# Substitutions in an antibody Fv designed against a Paenibacillus NIPSNAP protein

The target is a NIPSNAP domain-containing protein from Paenibacillus: MCKVFVEYTIDQENRLTYLYYMQKIIKQTGLELFEGTDQPGLFIEIWSDVNYTDYESMKIERLNPIKGSVWESFEDMILGGLSKLHIWHFSNPHTE

The starting binder is an antibody Fv: VH: EVQLVESGGGLVQPGGSLRLSCAASGFDIFFYYMHWVRQAPGKGLEWVGWIFAFEDETDYADSVKGRFTISADTSKNTAYLQMNSLRAEDTAVYYCARIYDGYGYWGQGTLVTVSS VL: DIQMTQSPSSLSASVGDRVTITCRASQDIGDELAWYQQKPGKAPKLLIYSASNLKSGVPSRFSGSGSGTDFTLTISSLQPEDFATYYCQQLKSTPFTFGQGTKVEIK

Co-folded model of the target and the binder:
Amino acid sequence: MCKVFVEYTIDQENRLTYLYYMQKIIKQTGLELFEGTDQPGLFIEIWSDVNYTDYESMKIERLNPIKGSVWESFEDMILGGLSKLHIWHFSNPHTE
Amino acid sequence: EVQLVESGGGLVQPGGSLRLSCAASGFDIFFYYMHWVRQAPGKGLEWVGWIFAFEDETDYADSVKGRFTISADTSKNTAYLQMNSLRAEDTAVYYCARIYDGYGYWGQGTLVTVSS
Amino acid sequence: DIQMTQSPSSLSASVGDRVTITCRASQDIGDELAWYQQKPGKAPKLLIYSASNLKSGVPSRFSGSGSGTDFTLTISSLQPEDFATYYCQQLKSTPFTFGQGTKVEIK
């Protein structure tokens, strides 16, 4: 089982627009979205069943979004821009 | 890998209707503008219209506005071009495409012939 | 609507020649222009996006330049596989119009 975690802080003035976008994305993809209990505006996306090859493509797309994609709009909503978007791939730990 | 596959082309009489499909794989059409472009035999490329499913937005070239409708079924990852009131000048190969991504993905096209 | 006027409509050149194709927009489109290559019976293939950015995998002999209304596609040393028709497309505003095409024939 593999998961991808995407973390960023949303600028407060963009919060409502961001949540509106994410409602559509969640409905389409089934990702899980959480906000930091002690850090309002800090969000984490959790994507299930993403293999490493698809993660590599997702990382490029999220950090260098193509003009005309939904992900392009995230540059302006993320506090500090896309350089503050962090993305990781996790899989079940191996036993030796 | 990204693939776009058009289907539904054929021979139709003037005034008739036809629906084209663009089945996408390797990406989710929900997140991208999807375009239709046509090319009459021996002629240049003509932009027909686009759909942006994320915002439920469409736009069309004046030559087809009111006669053609672009839609998407994101659960099937498929875009559609509904063509009504077809005219001889609509005879063309119809392509679907994902443009603006630095890769420029195009299908192989499907031929629509409007002839009496 | 933004008109795209492409020049020349056709040309013949030898392998190794420098080939230049121009595209003029009827109004300012910034850098929102793409160049495509199309071979007979095939879908168009993107070469250049945003006027000057080479698509990944396209040979470096292709280059694009220009902004505003005047744009140029250059093939620095023509190869036999470059026989094709070339199109520009403006992506500033709908309808996203194409130039009429330039047919390049290799002698």
């Amino acid at each position: 089982m593999c998961k991808v975690f995407v973390e960023y802080t949303i600028d407060q003035e963009n919060r409502l627009t961001y949540l509106y976008y994410m409602q559509k994305i969640i409905k389409q993809t089934g990702l899980e979205l959480f906000e930091g209990t002690d850090q309002p505006g800090l969000f984490i996306e959790i994507w299930s069943d993403v293999n490493y090859t698809d993660y590599e493509s997702m990382k490029i797309e999220r950090l260098n979004p193509i003009k005309g994609s939904v992900w392009e709009s995230f540059e302006d909503m993320i506090l500090g821009g896309l350089s503050k978007l962090h993305i990781w791939h996790f899989s079940n730990p191996h036993t030796e | 890998e990204v693939q776009l596959v058009e289907s539904g082309g054929g021979l139709v009489q003037p005034g008739g209707s036809l629906r084209l499909s663009c089945a996408a794989s390797g990406f989710d059409i929900f997140f991208y503008y999807m375009h239709w472009v046509r090319q009459a035999p021996g002629k240049g490329l003509e932009w027909v219209g686009w759909i942006f499913a994320f915002e439920d937005e469409t736009d069309y070239a004046d030559s087809v506005k009111g006669r053609f409708t672009i839609s998407a079924d994101t659960s099937k990852n498929t875009a559609y071009l509904q063509m009504n009131s077809l005219r001889a000048e609509d005879t063309a190969v119809y392509y679907c495409a994902r443009i603006y991504d630095g890769y420029g993905y195009w299908g192989q096209g499907t031929l629509v012939t409007v002839s009496s | 609507d933004i008109q795209m006027t492409q020049s020349p409509s056709s040309l013949s050149a030898s392998v190794g020649d420098r080939v230049t194709i121009t595209c003029r927009a009827s109004q300012d489109i910034g850098d929102e222009l793409a160049w495509y290559q199309q071979k007979p019976g095939k879908a168009p293939k993107l070469l250049i996006y945003s006027a000057s950015n080479l698509k990944s995998g396209v040979p470096s002999r292709f280059s694009g330049s220009g902004s505003g209304t005047d744009f140029t596609l250059t093939i620095s040393s023509l190869q036999p596989e470059d026989f094709a028709t070339y199109y520009c497309q403006q992506l500033k505003s709908t309808p996203f119009t194409f130039g009429q095409g330039t047919k390049v024939e290799i002698k």

The site combines helical target residues (Tyr21, Lys24, Ile25, Gln28, Thr29, Glu61, Val70 and Trp71) with a loop running from Ile66 to Ser69. Binder residues are labelled heavy or light and numbered sequentially along each chain, not by an antibody convention. All structures and outcomes here are computed predictions rather than measurements. Each design is built on the best one so far, the baseline, and compared with it.

## Heavy Phe31Met, Tyr33His and Glu55Asp

The design combining heavy Phe31Met, Tyr33His and Glu55Asp comes out behind in the prediction. In CDR-H1, heavy Phe31 lies against target Ile25, Thr29, Val70 and Trp71, whereas methionine no longer reaches Thr29 or Trp71. Heavy His33 gains hydrogen bonding to the target Gly68 backbone, and heavy Asp55 in CDR-H2 preserves the salt bridge to target Lys24. Lost aromatic packing is a plausible cause, although no substitution is isolated.

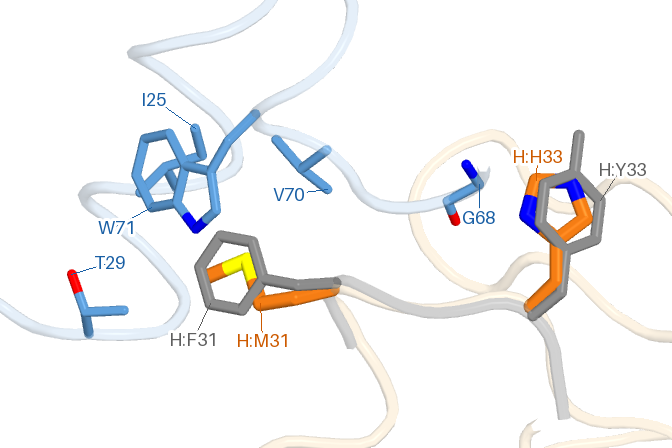
Heavy Phe31Met and Tyr33His, with old side chains in gray, new ones in orange, and target Ile25, Thr29, Gly68, Val70 and Trp71 in blue. In every panel, a dashed line is a polar contact in that particular model; the text counts only contacts that most of the models share.

## Heavy Phe31Tyr, Phe52Met and Phe54Met

With heavy Phe31Tyr, Phe52Met and Phe54Met, the design falls far behind. The original phenylalanines converge on target Val70, and heavy Phe54 in CDR-H2 also covers target Tyr21, Lys24 and Ile25. The variant cannot be placed reliably, so its contacts are unknown. An added hydroxyl and flexible chains in place of rings may together disrupt this hydrophobic cluster.

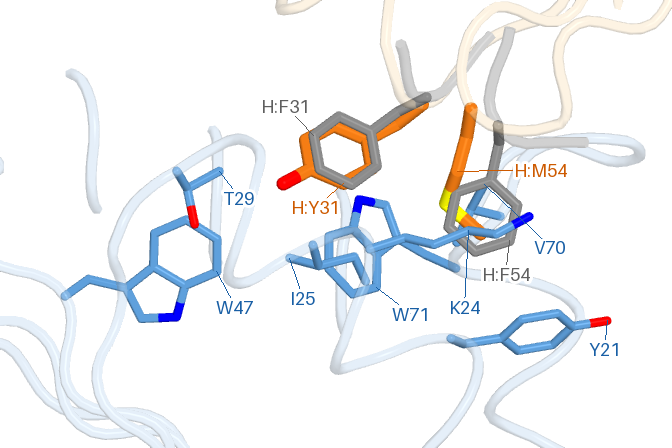
Heavy Phe31Tyr and Phe54Met, shown with target residues including Tyr21, Ile25, Val70 and Trp71.

## Heavy Phe31Ile, Phe54Tyr and Asp101Ala

Heavy Phe31Ile, Phe54Tyr and Asp101Ala together come out far behind, with no dependable model of the complex. They alter rings that meet target Ile25 and Val70 and shorten a CDR-H3 residue resting on target Ile66. Their separate effects cannot be resolved.

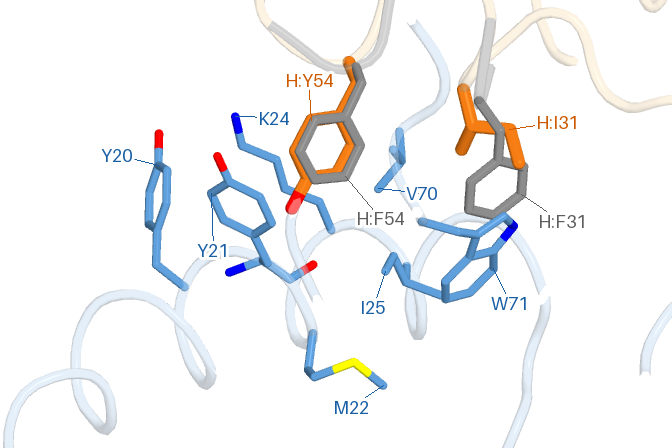
Heavy Phe31Ile and Phe54Tyr laid onto the baseline pose, with target residues including Tyr21, Lys24, Ile25 and Val70.

## Heavy Phe54Tyr

On its own, heavy Phe54Tyr puts the design behind the baseline. Tyrosine keeps the packing against target Tyr21, Lys24, Ile25 and Val70 and adds a hydrogen bond to the Tyr21 backbone, while heavy Tyr100 gains contact with target Gly68. These contacts do not explain the loss. Possibly, removing water from the hydroxyl costs more than the new bond returns.

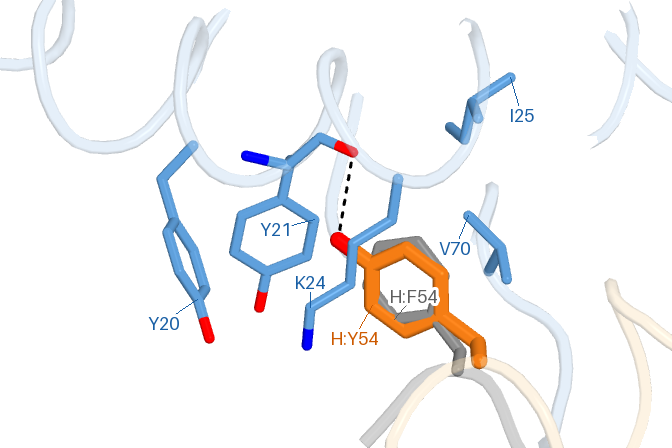
Heavy Phe54Tyr beside target Tyr20, Tyr21, Lys24, Ile25 and Val70.

## Heavy Phe30Ser, Tyr32Arg and Asp101Gly

The combination of heavy Phe30Ser, Tyr32Arg and Asp101Gly trails by a wide margin, and its placement is uncertain. In the baseline CDR-H1, heavy Phe30 leans on target Lys24 and Gln28, while heavy Tyr32 hydrogen-bonds to target Glu61 and touches Ser69. Arginine could in principle pair with that glutamate, but losing the rings and adding a flexible glycine to CDR-H3 may outweigh any such benefit.

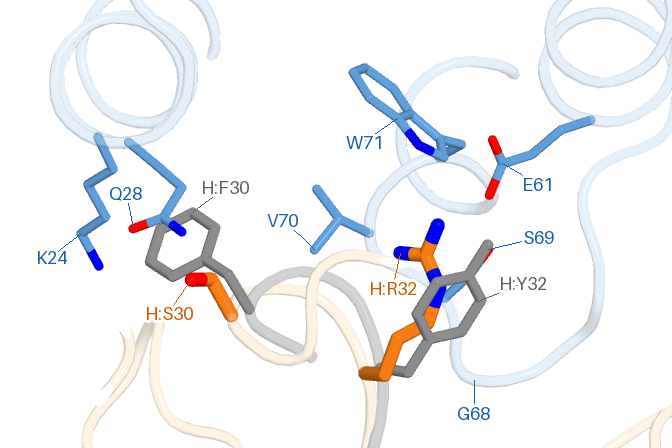
Heavy Tyr32Arg and Phe30Ser laid onto the baseline pose, with target residues including Lys24, Gln28, Glu61 and Ser69.

## Heavy Tyr100Glu

Heavy Tyr100Glu comes out about level in the prediction and is not retained. The CDR-H3 tyrosine lies against target Lys67, whereas glutamate only grazes Ile66 and Lys67 and forms no salt bridge. Heavy Asp28 also loses its packing against target Gln28. In this background, the ring appears dispensable, and an acid near the lysine brings no evident advantage.

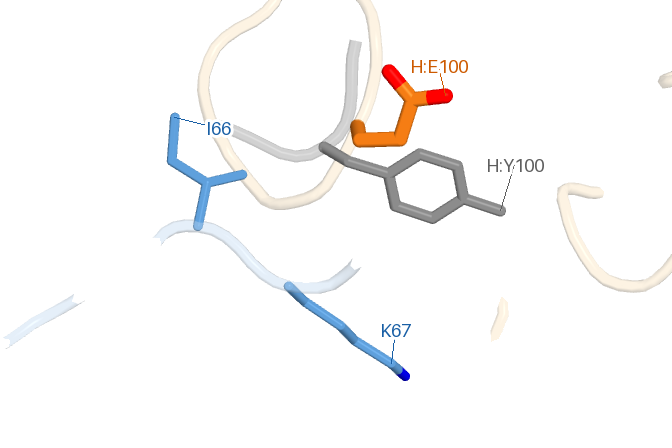
Heavy Tyr100Glu beside target Ile66 and Lys67.

## Heavy Phe30Met, Phe31Gln and Phe52Asn

Introducing heavy Phe30Met, Phe31Gln and Phe52Asn leaves the design far behind, without a trustworthy pose. The original rings span the target from Lys24 and Gln28 across to Val70 and Trp71. Polar amides are probably poor partners for the nonpolar surface around target Val70, though the methionine may also contribute.

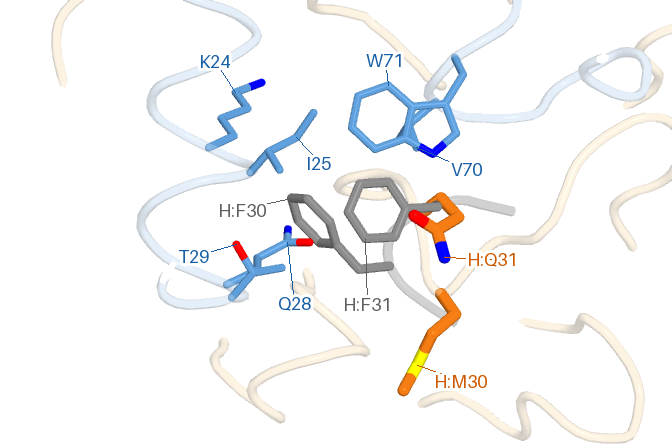
Heavy Phe31Gln and Phe30Met with target Lys24, Ile25, Gln28, Thr29, Val70 and Trp71.

## Heavy Tyr33His

Heavy Tyr33His alone comes out ahead in the prediction and becomes the baseline. Where tyrosine simply rests against target Gly68, histidine forms a hydrogen bond to its backbone. Glycine leaves the main chain accessible, which may suit a smaller, polar ring. The result suggests that the earlier design containing this substitution was held back by heavy Phe31Met, Glu55Asp or their combination.

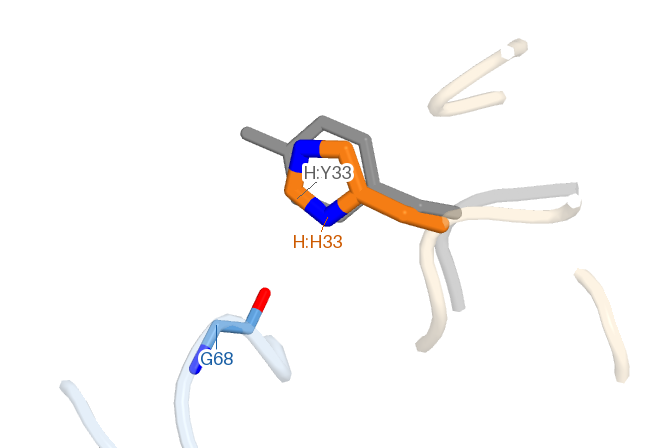
Heavy Tyr33His beside target Gly68.

## Heavy Phe31Asn, Tyr32Phe and Phe52Ile

A design carrying heavy Phe31Asn, Tyr32Phe and Phe52Ile lands far behind the new baseline and yields no reliable complex. Phenylalanine at heavy position 32 lacks the hydroxyl needed for the hydrogen bond to target Glu61, and the other substitutions withdraw rings from target Val70. Either kind of loss could matter.

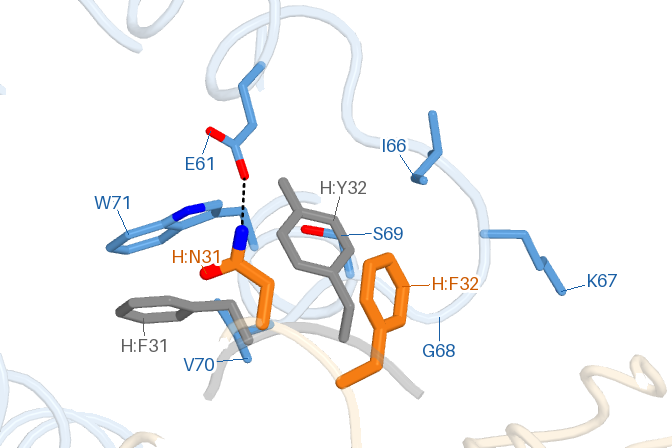
Heavy Phe31Asn and Tyr32Phe with target Glu61 and the stretch from Ile66 to Trp71.

## Heavy Glu57Ser and Arg98Met, light Lys55Gln

Together, heavy Glu57Ser, heavy Arg98Met and light Lys55Gln move the design ahead, and all are carried forward. Neither heavy position 57 in CDR-H2 nor light position 55 in CDR-L2 contacts the target consistently, before or after. Heavy position 98 in CDR-H3 only brushes target Ile66 with either side chain, and the hydrogen bond from heavy His33 to target Gly68 disappears. The contacts therefore do not account for the gain. Each substitution removes a charge, so an indirect effect on electrostatics or loop conformation is possible.

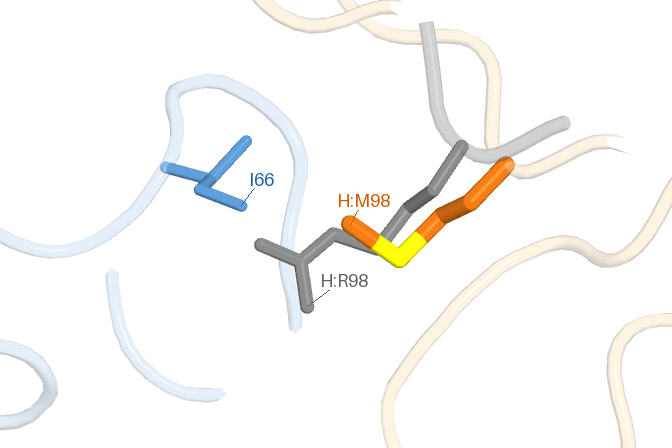
Heavy Arg98Met beside target Ile66.

## Heavy Glu55Asp and Tyr103Thr, light Thr94Ser

With heavy Glu55Asp, heavy Tyr103Thr and light Thr94Ser added, the design comes out ahead and replaces the baseline. The shorter heavy Asp55 gives up the salt bridge to target Lys24 and scarcely reaches it. In CDR-H3, heavy Thr103 maintains the tyrosine's contact with target Ile66, and heavy Met98 now settles against that residue too. Light position 94 in CDR-L3 has no persistent contact in either design. The smaller threonine may let methionine approach the nonpolar isoleucine, but the gain can only be assigned to the set.

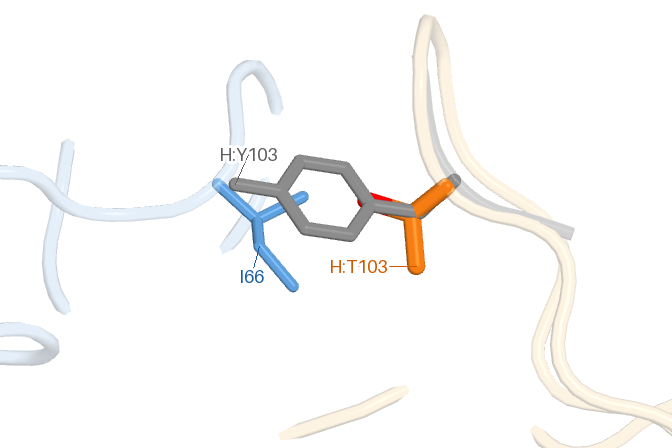
Heavy Tyr103Thr beside target Ile66.

## Heavy Phe54Leu

Heavy Phe54Leu drops the design far behind in the prediction. Leucine still meets target Tyr21 and Val70 but loses the packing against Lys24 and Ile25, along with the backbone hydrogen bond to Lys24. Heavy Phe52 also parts from target Val70. Hydrophobicity alone thus seems insufficient, and the broad, flat ring may both fill this surface and support its neighbour.

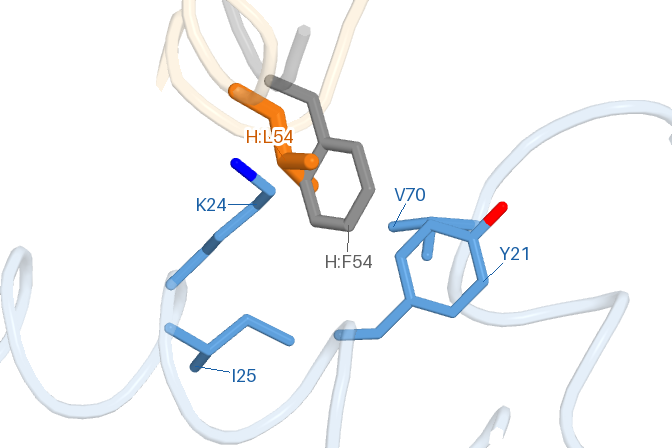
Heavy Phe54Leu with target Tyr21, Lys24, Ile25 and Val70.

## Heavy Phe54Gln

The heavy Phe54Gln design comes out far behind and cannot be positioned with confidence. A flexible, polar side chain replaces the ring lying against target Tyr21, Lys24, Ile25 and Val70. Taken with tyrosine and leucine, this suggests a preference for a side chain that is both aromatic and nonpolar.

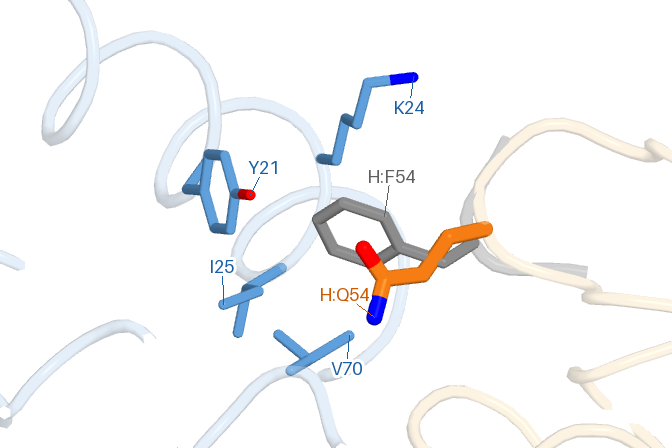
Heavy Phe54Gln laid onto the baseline pose, with target Tyr21, Lys24, Ile25 and Val70.

## Heavy Phe30His, Tyr100Gln and Thr103Val

For heavy Phe30His, Tyr100Gln and Thr103Val, the prediction falls far behind and leaves the pose unresolved. In the current baseline, heavy Phe30 covers target Lys24, Ile25 and Gln28, heavy Tyr100 meets target Ile66 and Gly68, and heavy Thr103 also touches Ile66. The earlier tolerance of heavy Tyr100Glu casts some suspicion on Phe30His, but the tyrosine's contacts have since shifted, so the cause remains open.

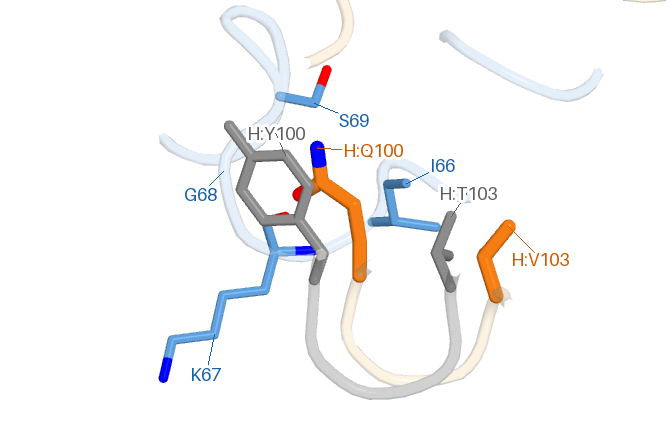
Heavy Tyr100Gln and Thr103Val with target Ile66, Lys67, Gly68 and Ser69.

## Heavy Phe30Glu

Heavy Phe30Glu by itself sends the design far behind, with no credible placement on the target. Although target Lys24 offers a complementary charge, glutamate does not make up for the ring. Phenylalanine probably serves to cover target Ile25 and the hydrocarbon portions of Lys24 and Gln28, where a carboxylate would be costly to bury.

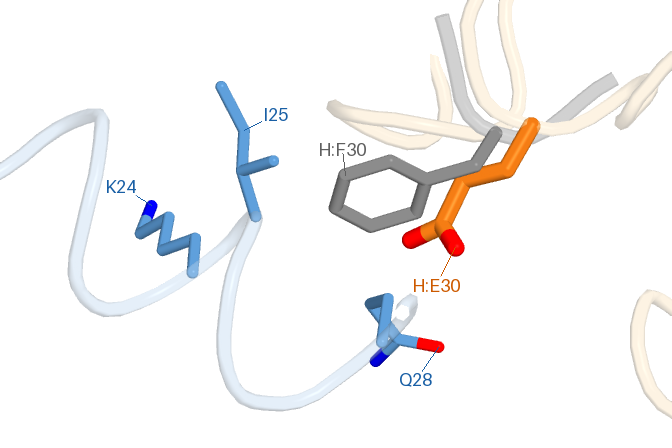
Heavy Phe30Glu with target Lys24, Ile25 and Gln28.

## The resulting design and the preferences of the site

The best design carries heavy Tyr33His, Glu55Asp, Glu57Ser, Arg98Met and Tyr103Thr, with light Lys55Gln and Thr94Ser. It comes out far ahead of the starting Fv, and its interface is predicted with confidence.

Its sequence is: VH: EVQLVESGGGLVQPGGSLRLSCAASGFDIFFYHMHWVRQAPGKGLEWVGWIFAFDDSTDYADSVKGRFTISADTSKNTAYLQMNSLRAEDTAVYYCAMIYDGTGYWGQGTLVTVSS VL: DIQMTQSPSSLSASVGDRVTITCRASQDIGDELAWYQQKPGKAPKLLIYSASNLQSGVPSRFSGSGSGTDFTLTISSLQPEDFATYYCQQLKSSPFTFGQGTKVEIK

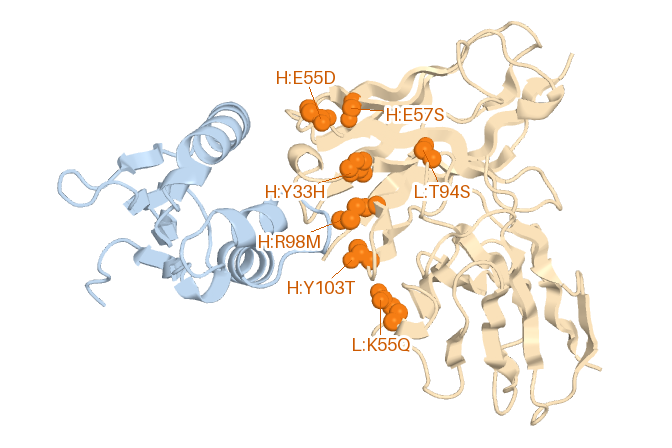
The final complex, with the target in pale blue, the binder in pale orange and side chains that differ from the start as orange spheres.

The predictions favor a heavy-chain interface built on phenylalanines at positions 30, 31, 52 and 54, covering the target surface around Ile25 and Val70. Single substitutions support this directly for heavy Phe30 and Phe54, while the evidence for heavy Phe31 and Phe52 comes only from combinations. Hydrogen bonds border this cluster, from heavy Asp28 and framework Thr74 to target Gln28, and from heavy Tyr32 to target Glu61.

Along the target loop, the favored design surrounds Ile66 with the uncharged heavy Met98, Tyr100 and Thr103. Histidine is preferred to tyrosine at heavy position 33, although its hydrogen bond does not persist, and the salt bridge to target Lys24 appears dispensable. The changes to avoid, according to the predictions, are those that erode the aromatic cluster: an acid at heavy position 30, a smaller or more polar side chain at heavy position 54, or the replacement of several rings at once.